The target is a DUF7674 family protein from Edaphocola.

Target sequence: MIHKNEAAIAIIDIMPEAEQDIQTALNKGAFAVVQLFTQKIKQLVADERLAMAEQAMKIMDKIYGQGDHLLKLAVEHTFIFSLRSIAARTKNPCFWGCVPMGLYTAYIHQIYRSNI

Starting nanobody, numbered sequentially along its chain: QVQLVESGGGSVQAGGSLRLSCVASGDTFSIFLYGWFRQAPGKEREGVAALIRSGGSTYYADSVKGRFTVSLDNAKNTVYLQMNSLKPEDTALYYCAALSRRVPGLLTADDYDYWGQGTQVTVSA

Predicted structure:
Amino acid sequence: MIHKNEAAIAIIDIMPEAEQDIQTALNKGAFAVVQLFTQKIKQLVADERLAMAEQAMKIMDKIYGQGDHLLKLAVEHTFIFSLRSIAARTKNPCFWGCVPMGLYTAYIHQIYRSNI
Amino acid sequence: QVQLVESGGGSVQAGGSLRLSCVASGDTFSIFLYGWFRQAPGKEREGVAALIRSGGSTYYADSVKGRFTVSLDNAKNTVYLQMNSLKPEDTALYYCAALSRRVPGLLTADDYDYWGQGTQVTVSA
Repeated sequence: MIHKNEAAIAIIDIMPEAEQDIQTALNKGAFAVVQLFTQKIKQLVADERLAMAEQAMKIMDKIYGQGDHLLKLAVEHTFIFSLRSIAARTKNPCFWGCVPMGLYTAYIHQIYRSNI
Repeated sequence: QVQLVESGGGSVQAGGSLRLSCVASGDTFSIFLYGWFRQAPGKEREGVAALIRSGGSTYYADSVKGRFTVSLDNAKNTVYLQMNSLKPEDTALYYCAALSRRVPGLLTADDYDYWGQGTQVTVSA
């Protein structure tokens, strides 16, 4: 199980240029860290940098799958809720194939949710 | 290179049941998603149910939830649509469809690459 500090380290490892921004967000909490990472991924997609966006989404998938309860909620309420709008930043039909299966399945469950 | 062949359509009274079958052949291991669609005369084709081949997760249009069940027999490459509690508004030509990529919505006909020729379902009042 990973917590917000380990999530921040994982993000900085693949995006070292974001270190100062991630550290600032970390002081605000897990939601701020994940929200900032979501914004970075959205920008990568808008810039047509899909190979890098895919690598970043694999880190988001790890944070979602291995994260504590607060990290899982942060990923669901920021990244997964935004995934359709992130996809809209590109015309590349391959975008959805870049989304890791764990994140994709969570997204599909949100839009086709049965009454529980 | 996927071929889909539907069967099992017919006529039934309201409240009745039918089971549709769709046999997939060709490059079936490449299939990510199976879908069932229907088209009534004068209406647009609409998604009914979908199944993600790996893991077998199923999804339904609101109009058929609780009445229809999609399932897959991987050994036979056959997708089923069990239709219970049928209503006259379920009358349509039913199509099996498949695609080999992830898509933003599972019940959008324009995203599907492979289509069967359809099987007619008619539900009498």

All structures and binding outcomes described here are computed predictions, not measurements.

## Design 1: Arg102Thr

Binder Arg102, in CDR3, lies against target Trp96, Gly97 and Tyr104 and hydrogen-bonds to the backbone of Gly97 and Val99. With threonine in its place, predicted affinity comes out far behind that of the starting nanobody, which remains the current lead. No reliable binding mode emerges. Threonine is probably too short to reach the target backbone.

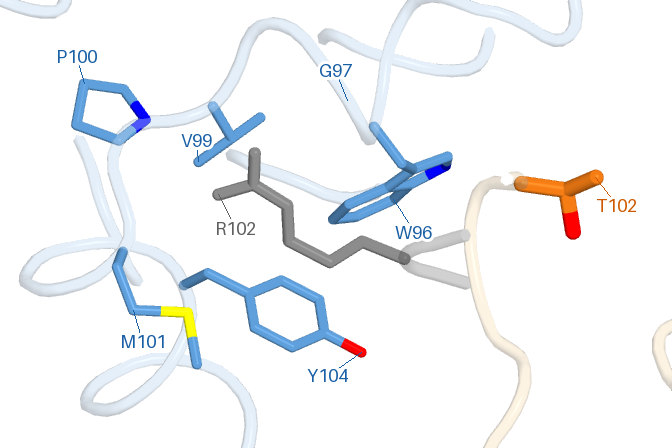
Arg102Thr laid onto the earlier pose, with the old side chain gray, the new one orange and target residues, including Trp96, Val99 and Tyr104, blue. The close-ups each come from a single predicted structure, whose polar contacts are dashed; the text follows the consensus of the predictions, so the two can differ.

## Design 2: Arg102Gly

This edit removes the same side chain, which spans target Trp96, Gly97, Val99 and Tyr104. With Arg102Gly, the binder likely ranks far below the current lead. Its placement is uncertain, plausibly because glycine supplies neither the packing nor the side-chain hydrogen bonds, and loosens the loop.

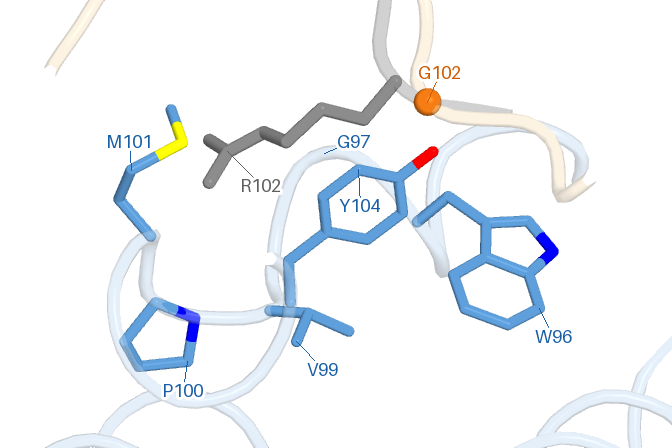
Arg102Gly near target Trp96, Gly97, Val99 and Tyr104.

## Design 3: Tyr59Ile

In CDR2, binder Tyr59 touches target Ile108, His109 and Tyr112, with a hydrogen bond to His109. Predicted binding with Tyr59Ile improves, making this design the current lead. Isoleucine keeps only the Tyr112 contact here. The hydrogen bond thus appears dispensable, and a compact hydrophobic group may fit this helix face better.

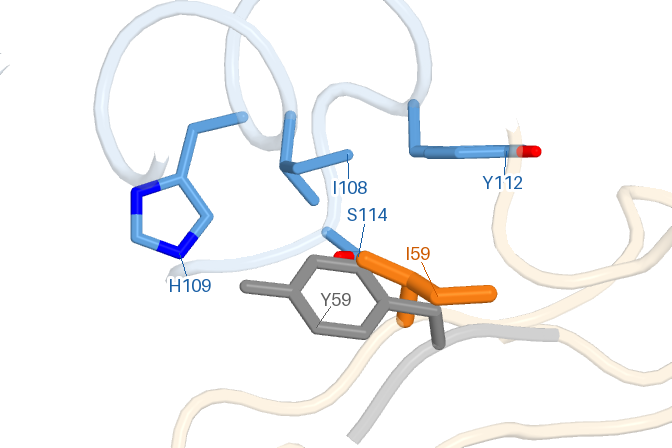
Tyr59Ile beside target Ile108, His109 and Tyr112.

## Design 4: Val103Phe

Binder Val103, in CDR3, hydrogen-bonds through its backbone to target Tyr104. Introducing Val103Phe greatly decreases predicted affinity relative to the current lead. The complex has no dependable geometry. The bulky ring may prevent the loop from settling where its backbone can make that bond.

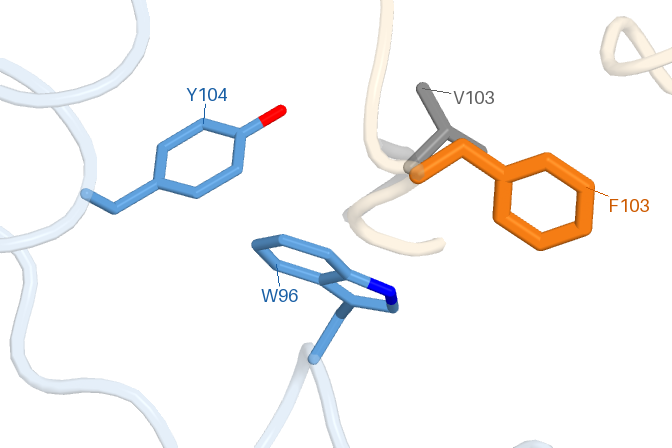
Val103Phe near target Trp96 and Tyr104.

## Design 5: Thr58Asn

Binder Thr58, in CDR2, only grazes target Ser114. In the Thr58Asn variant, the modelled interaction is about as strong as in the current lead, and the edit is not kept. Asn58 makes no persistent contact, and binder Leu107 loses its packing against target Tyr112. Position 58 seems too peripheral to matter much.

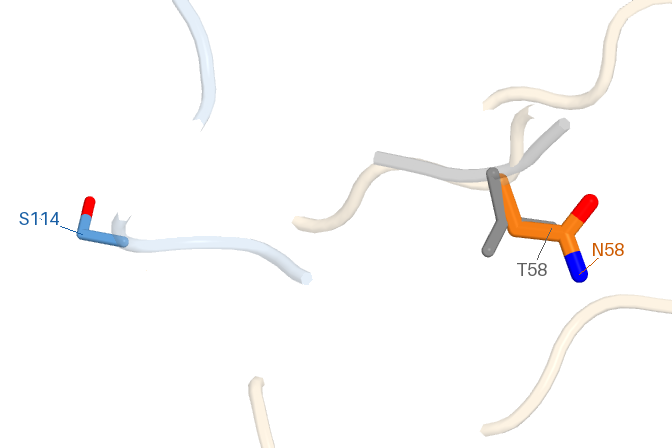
Thr58Asn beside target Ser114.

## Design 6: Ile52Trp

Binder Ile52, in CDR2, rests against target Tyr104. The predicted affinity of the Ile52Trp variant falls far behind that of the current lead. No convincing complex forms, suggesting that the space beside this tyrosine cannot accommodate an indole ring.

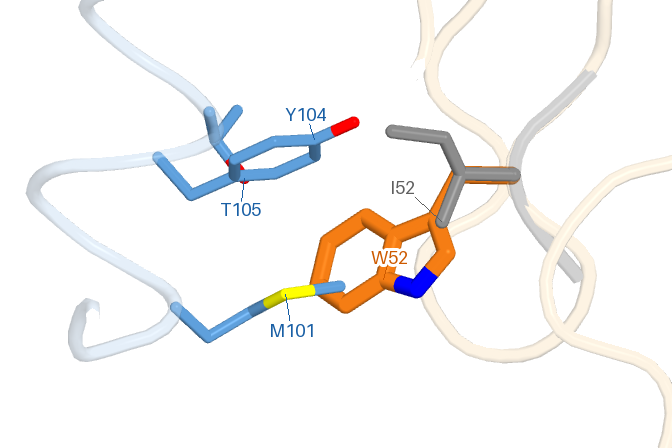
Ile52Trp laid onto the earlier pose, near target Met101, Tyr104 and Thr105.

## Design 7: Leu106Pro

In CDR3, binder Leu106 contacts target Ile108 and Tyr112, and its backbone hydrogen-bonds to Tyr112. With Leu106Pro, the binder likely ranks far below the current lead and cannot be placed with confidence. Proline restricts the backbone and lacks both an amide hydrogen and leucine's reach, so it may disturb bonding and packing together.

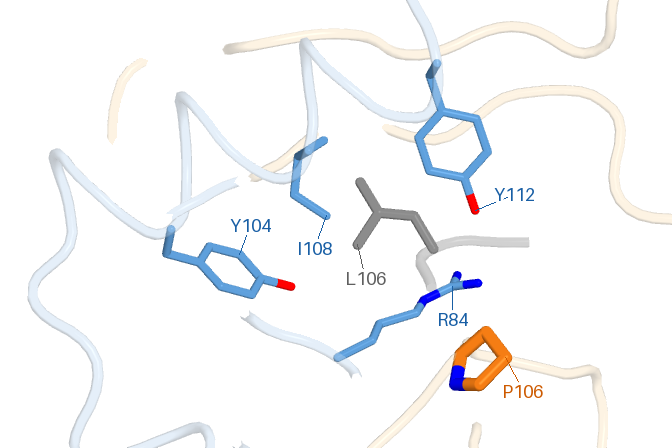
Leu106Pro laid onto the earlier pose, near target Ile108 and Tyr112.

## Design 8: Arg102Lys

In the current lead, binder Arg102 touches target Trp96 and Tyr104 and hydrogen-bonds to the Val99 backbone. Predicted binding with Arg102Lys improves, and the edit is carried forward with Tyr59Ile. Lysine retains these contacts and adds one with target Met101. Its slimmer tip may deliver a positive hydrogen-bond donor to the backbone with less crowding.

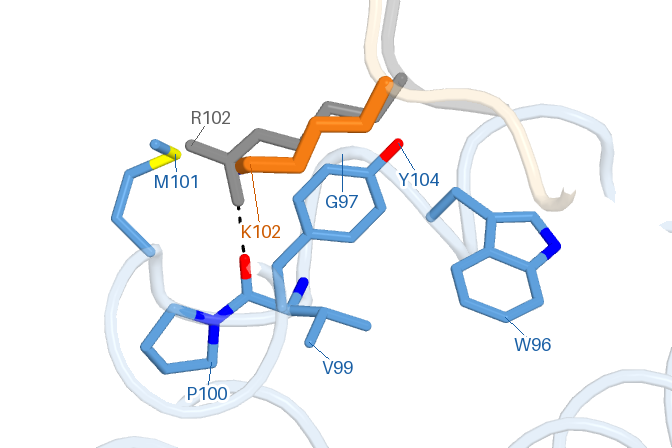
Arg102Lys among target Trp96, Val99, Met101 and Tyr104.

## Design 9: Lys102Ile

Binder Lys102 now lies against target Trp96, Met101 and Tyr104 while bonding to Val99. Introducing Lys102Ile sharply decreases predicted affinity relative to the current lead. Isoleucine contacts target Trp96, Gly97 and Tyr104, but the Val99 bond disappears, as does the bond from binder Pro104 to target Arg84. Hydrophobic packing alone appears insufficient here.

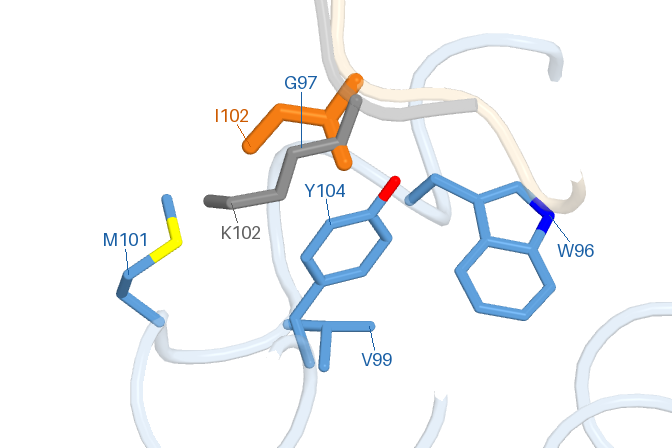
Lys102Ile among target Trp96, Gly97, Val99 and Tyr104.

## Design 10: Gly105Ser

Binder Gly105, in CDR3, makes only glancing contact with target Arg84 and Tyr112. In the Gly105Ser variant, the computed strength of the interaction is roughly preserved, and the current lead keeps glycine. Serine adds a hydrogen bond to target Tyr112, perhaps offset by the cost of taking its hydroxyl out of water.

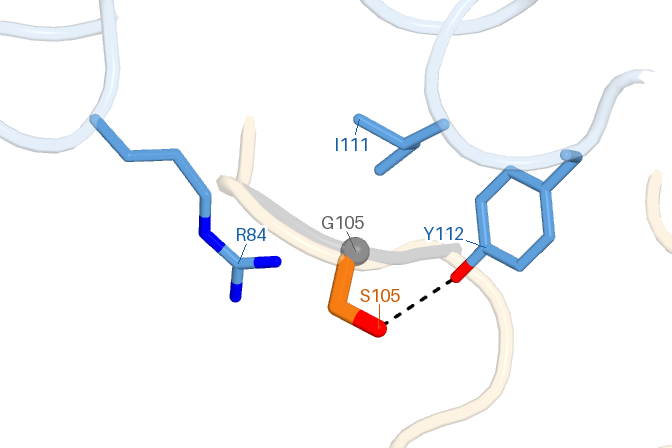
Gly105Ser near target Arg84, Ile111 and Tyr112.

## Design 11: Leu107Val

Binder Leu107, in CDR3, meets target Tyr112 through packing and a backbone hydrogen bond. The predicted affinity of the Leu107Val variant comes out far behind that of the current lead. No trustworthy arrangement is found. Valine, shorter and branched nearer the backbone, may fail to cover the tyrosine ring.

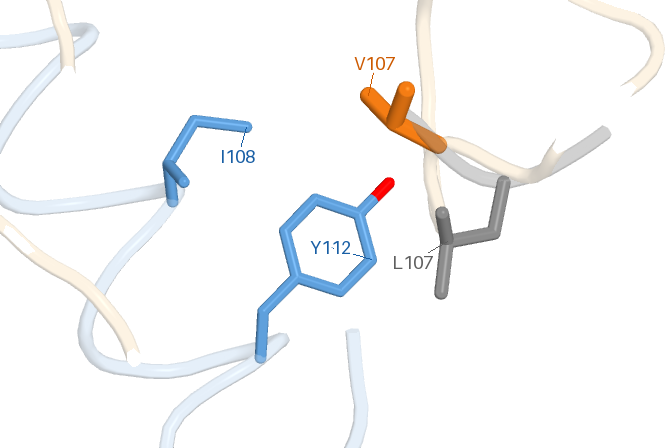
Leu107Val near target Ile108 and Tyr112.

## Design 12: Pro104Leu

In CDR3, binder Pro104 sits against target Trp96, with backbone hydrogen bonds to Arg84 and Tyr107. With Pro104Leu, the binder likely ranks far below the current lead. Leucine touches target Trp96 and Tyr107 but makes neither bond. The proline ring probably holds the backbone in the orientation those bonds require.

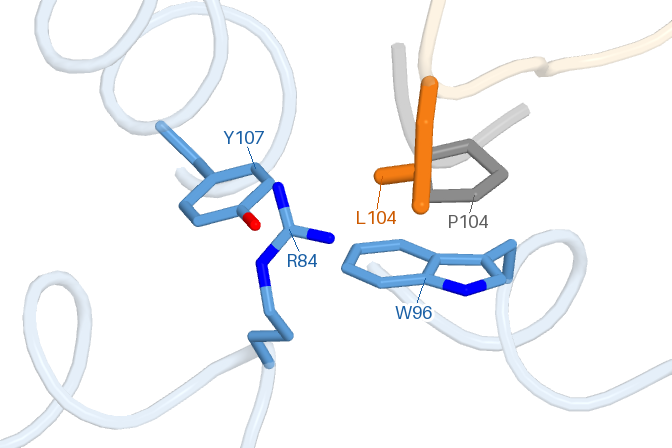
Pro104Leu among target Arg84, Trp96 and Tyr107.

## Design 13: Leu106Phe

Phenylalanine replaces binder Leu106, which nestles against target Ile108 and Tyr112. Predicted binding worsens greatly relative to the current lead. Yet the ring keeps both contacts and adds target Tyr104, the backbone bond survives, and binder Ile52 gains target Met101. These contacts do not explain the loss, though crowding is possible.

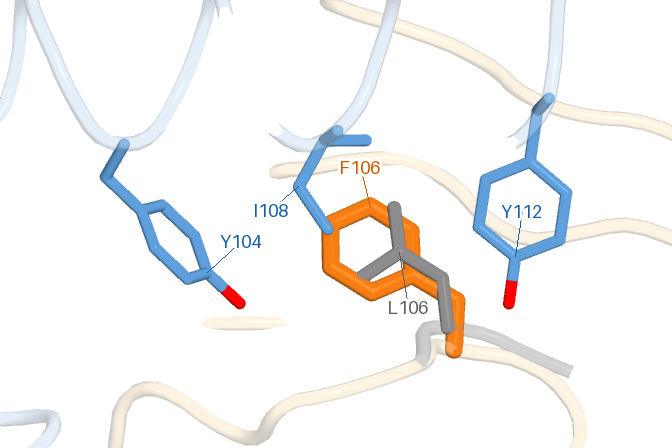
Leu106Phe among target Tyr104, Ile108 and Tyr112.

## Design 14: Phe32Trp

Binder Phe32, in CDR1, leans on target Met101 and Tyr104. Introducing Phe32Trp greatly decreases expected affinity relative to the current lead. Tryptophan touches the same residues, so the contacts leave the result unexplained.

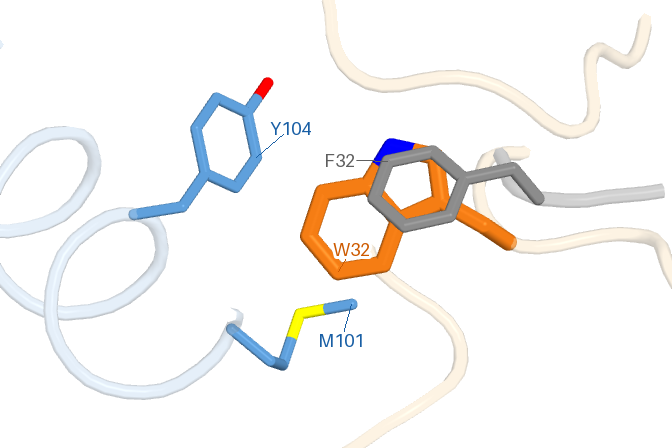
Phe32Trp beside target Met101 and Tyr104.

## Design 15: Leu107Asp

Aspartate replaces binder Leu107 against target Tyr112. In this variant, the modelled interaction is much weaker than in the current lead. Aspartate retains the contact and backbone bond and even adds a hydrogen bond to that tyrosine. The cost of partly burying a charge probably outweighs the gain.

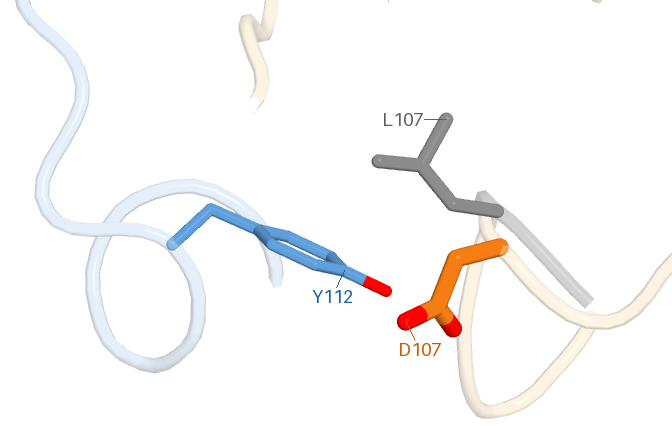
Leu107Asp beside target Tyr112.

## Design 16: Leu107Phe

Phenylalanine replaces the same leucine, which both touches and bonds to target Tyr112. The predicted affinity of this variant comes out ahead of the current lead's, and the edit is kept. Phe107 lies against the tyrosine, although its backbone bond is gone and binder Lys102 loses target Met101. Favorable packing between the aromatic rings may more than compensate.

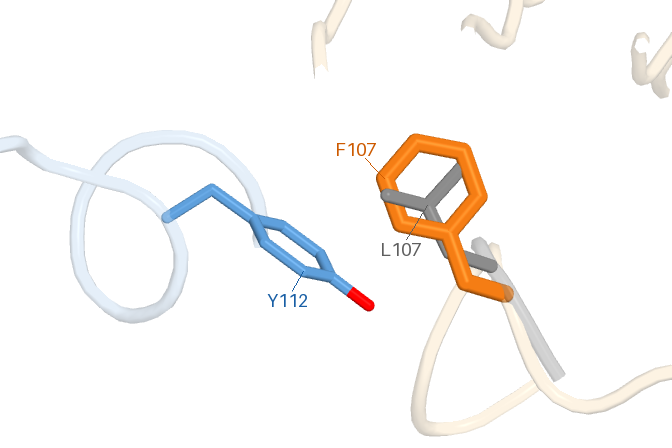
Leu107Phe beside target Tyr112.

## What this target wants from a binder

The best design combines Tyr59Ile, Arg102Lys and Leu107Phe. It is predicted to bind far better than the starting nanobody, through a confidently modelled interface.

Final sequence: QVQLVESGGGSVQAGGSLRLSCVASGDTFSIFLYGWFRQAPGKEREGVAALIRSGGSTIYADSVKGRFTVSLDNAKNTVYLQMNSLKPEDTALYYCAALSRKVPGLFTADDYDYWGQGTQVTVSA

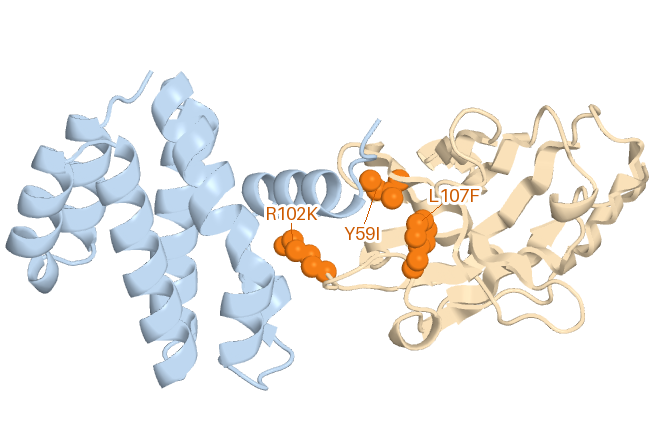
The final complex, with the target pale blue, the binder pale orange and the edited side chains as orange spheres.

The predictions favor an interface carried mainly by CDR3. Binder position 102 calls for a long, positive hydrogen-bond donor that reaches the target's Val99 backbone, with lysine the best tried. Binder Val103 and Pro104 supply backbone bonds to target Tyr104, Arg84 and Tyr107. Around target Ile108 and Tyr112, the preferred binder residues are hydrophobic: isoleucine at 59, leucine at 106 and phenylalanine at 107. Binder Phe32 covers target Met101 and Tyr104.

In the binder, the predictions disfavor shorter, uncharged residues at 102, larger aromatics at 32, 52, 103 and 106, leucine at 104, proline at 106, and valine or aspartate at 107. Positions 58 and 105 tolerate the small polar residues tried, without benefit. An added contact or hydrogen bond does not by itself ensure better predicted binding.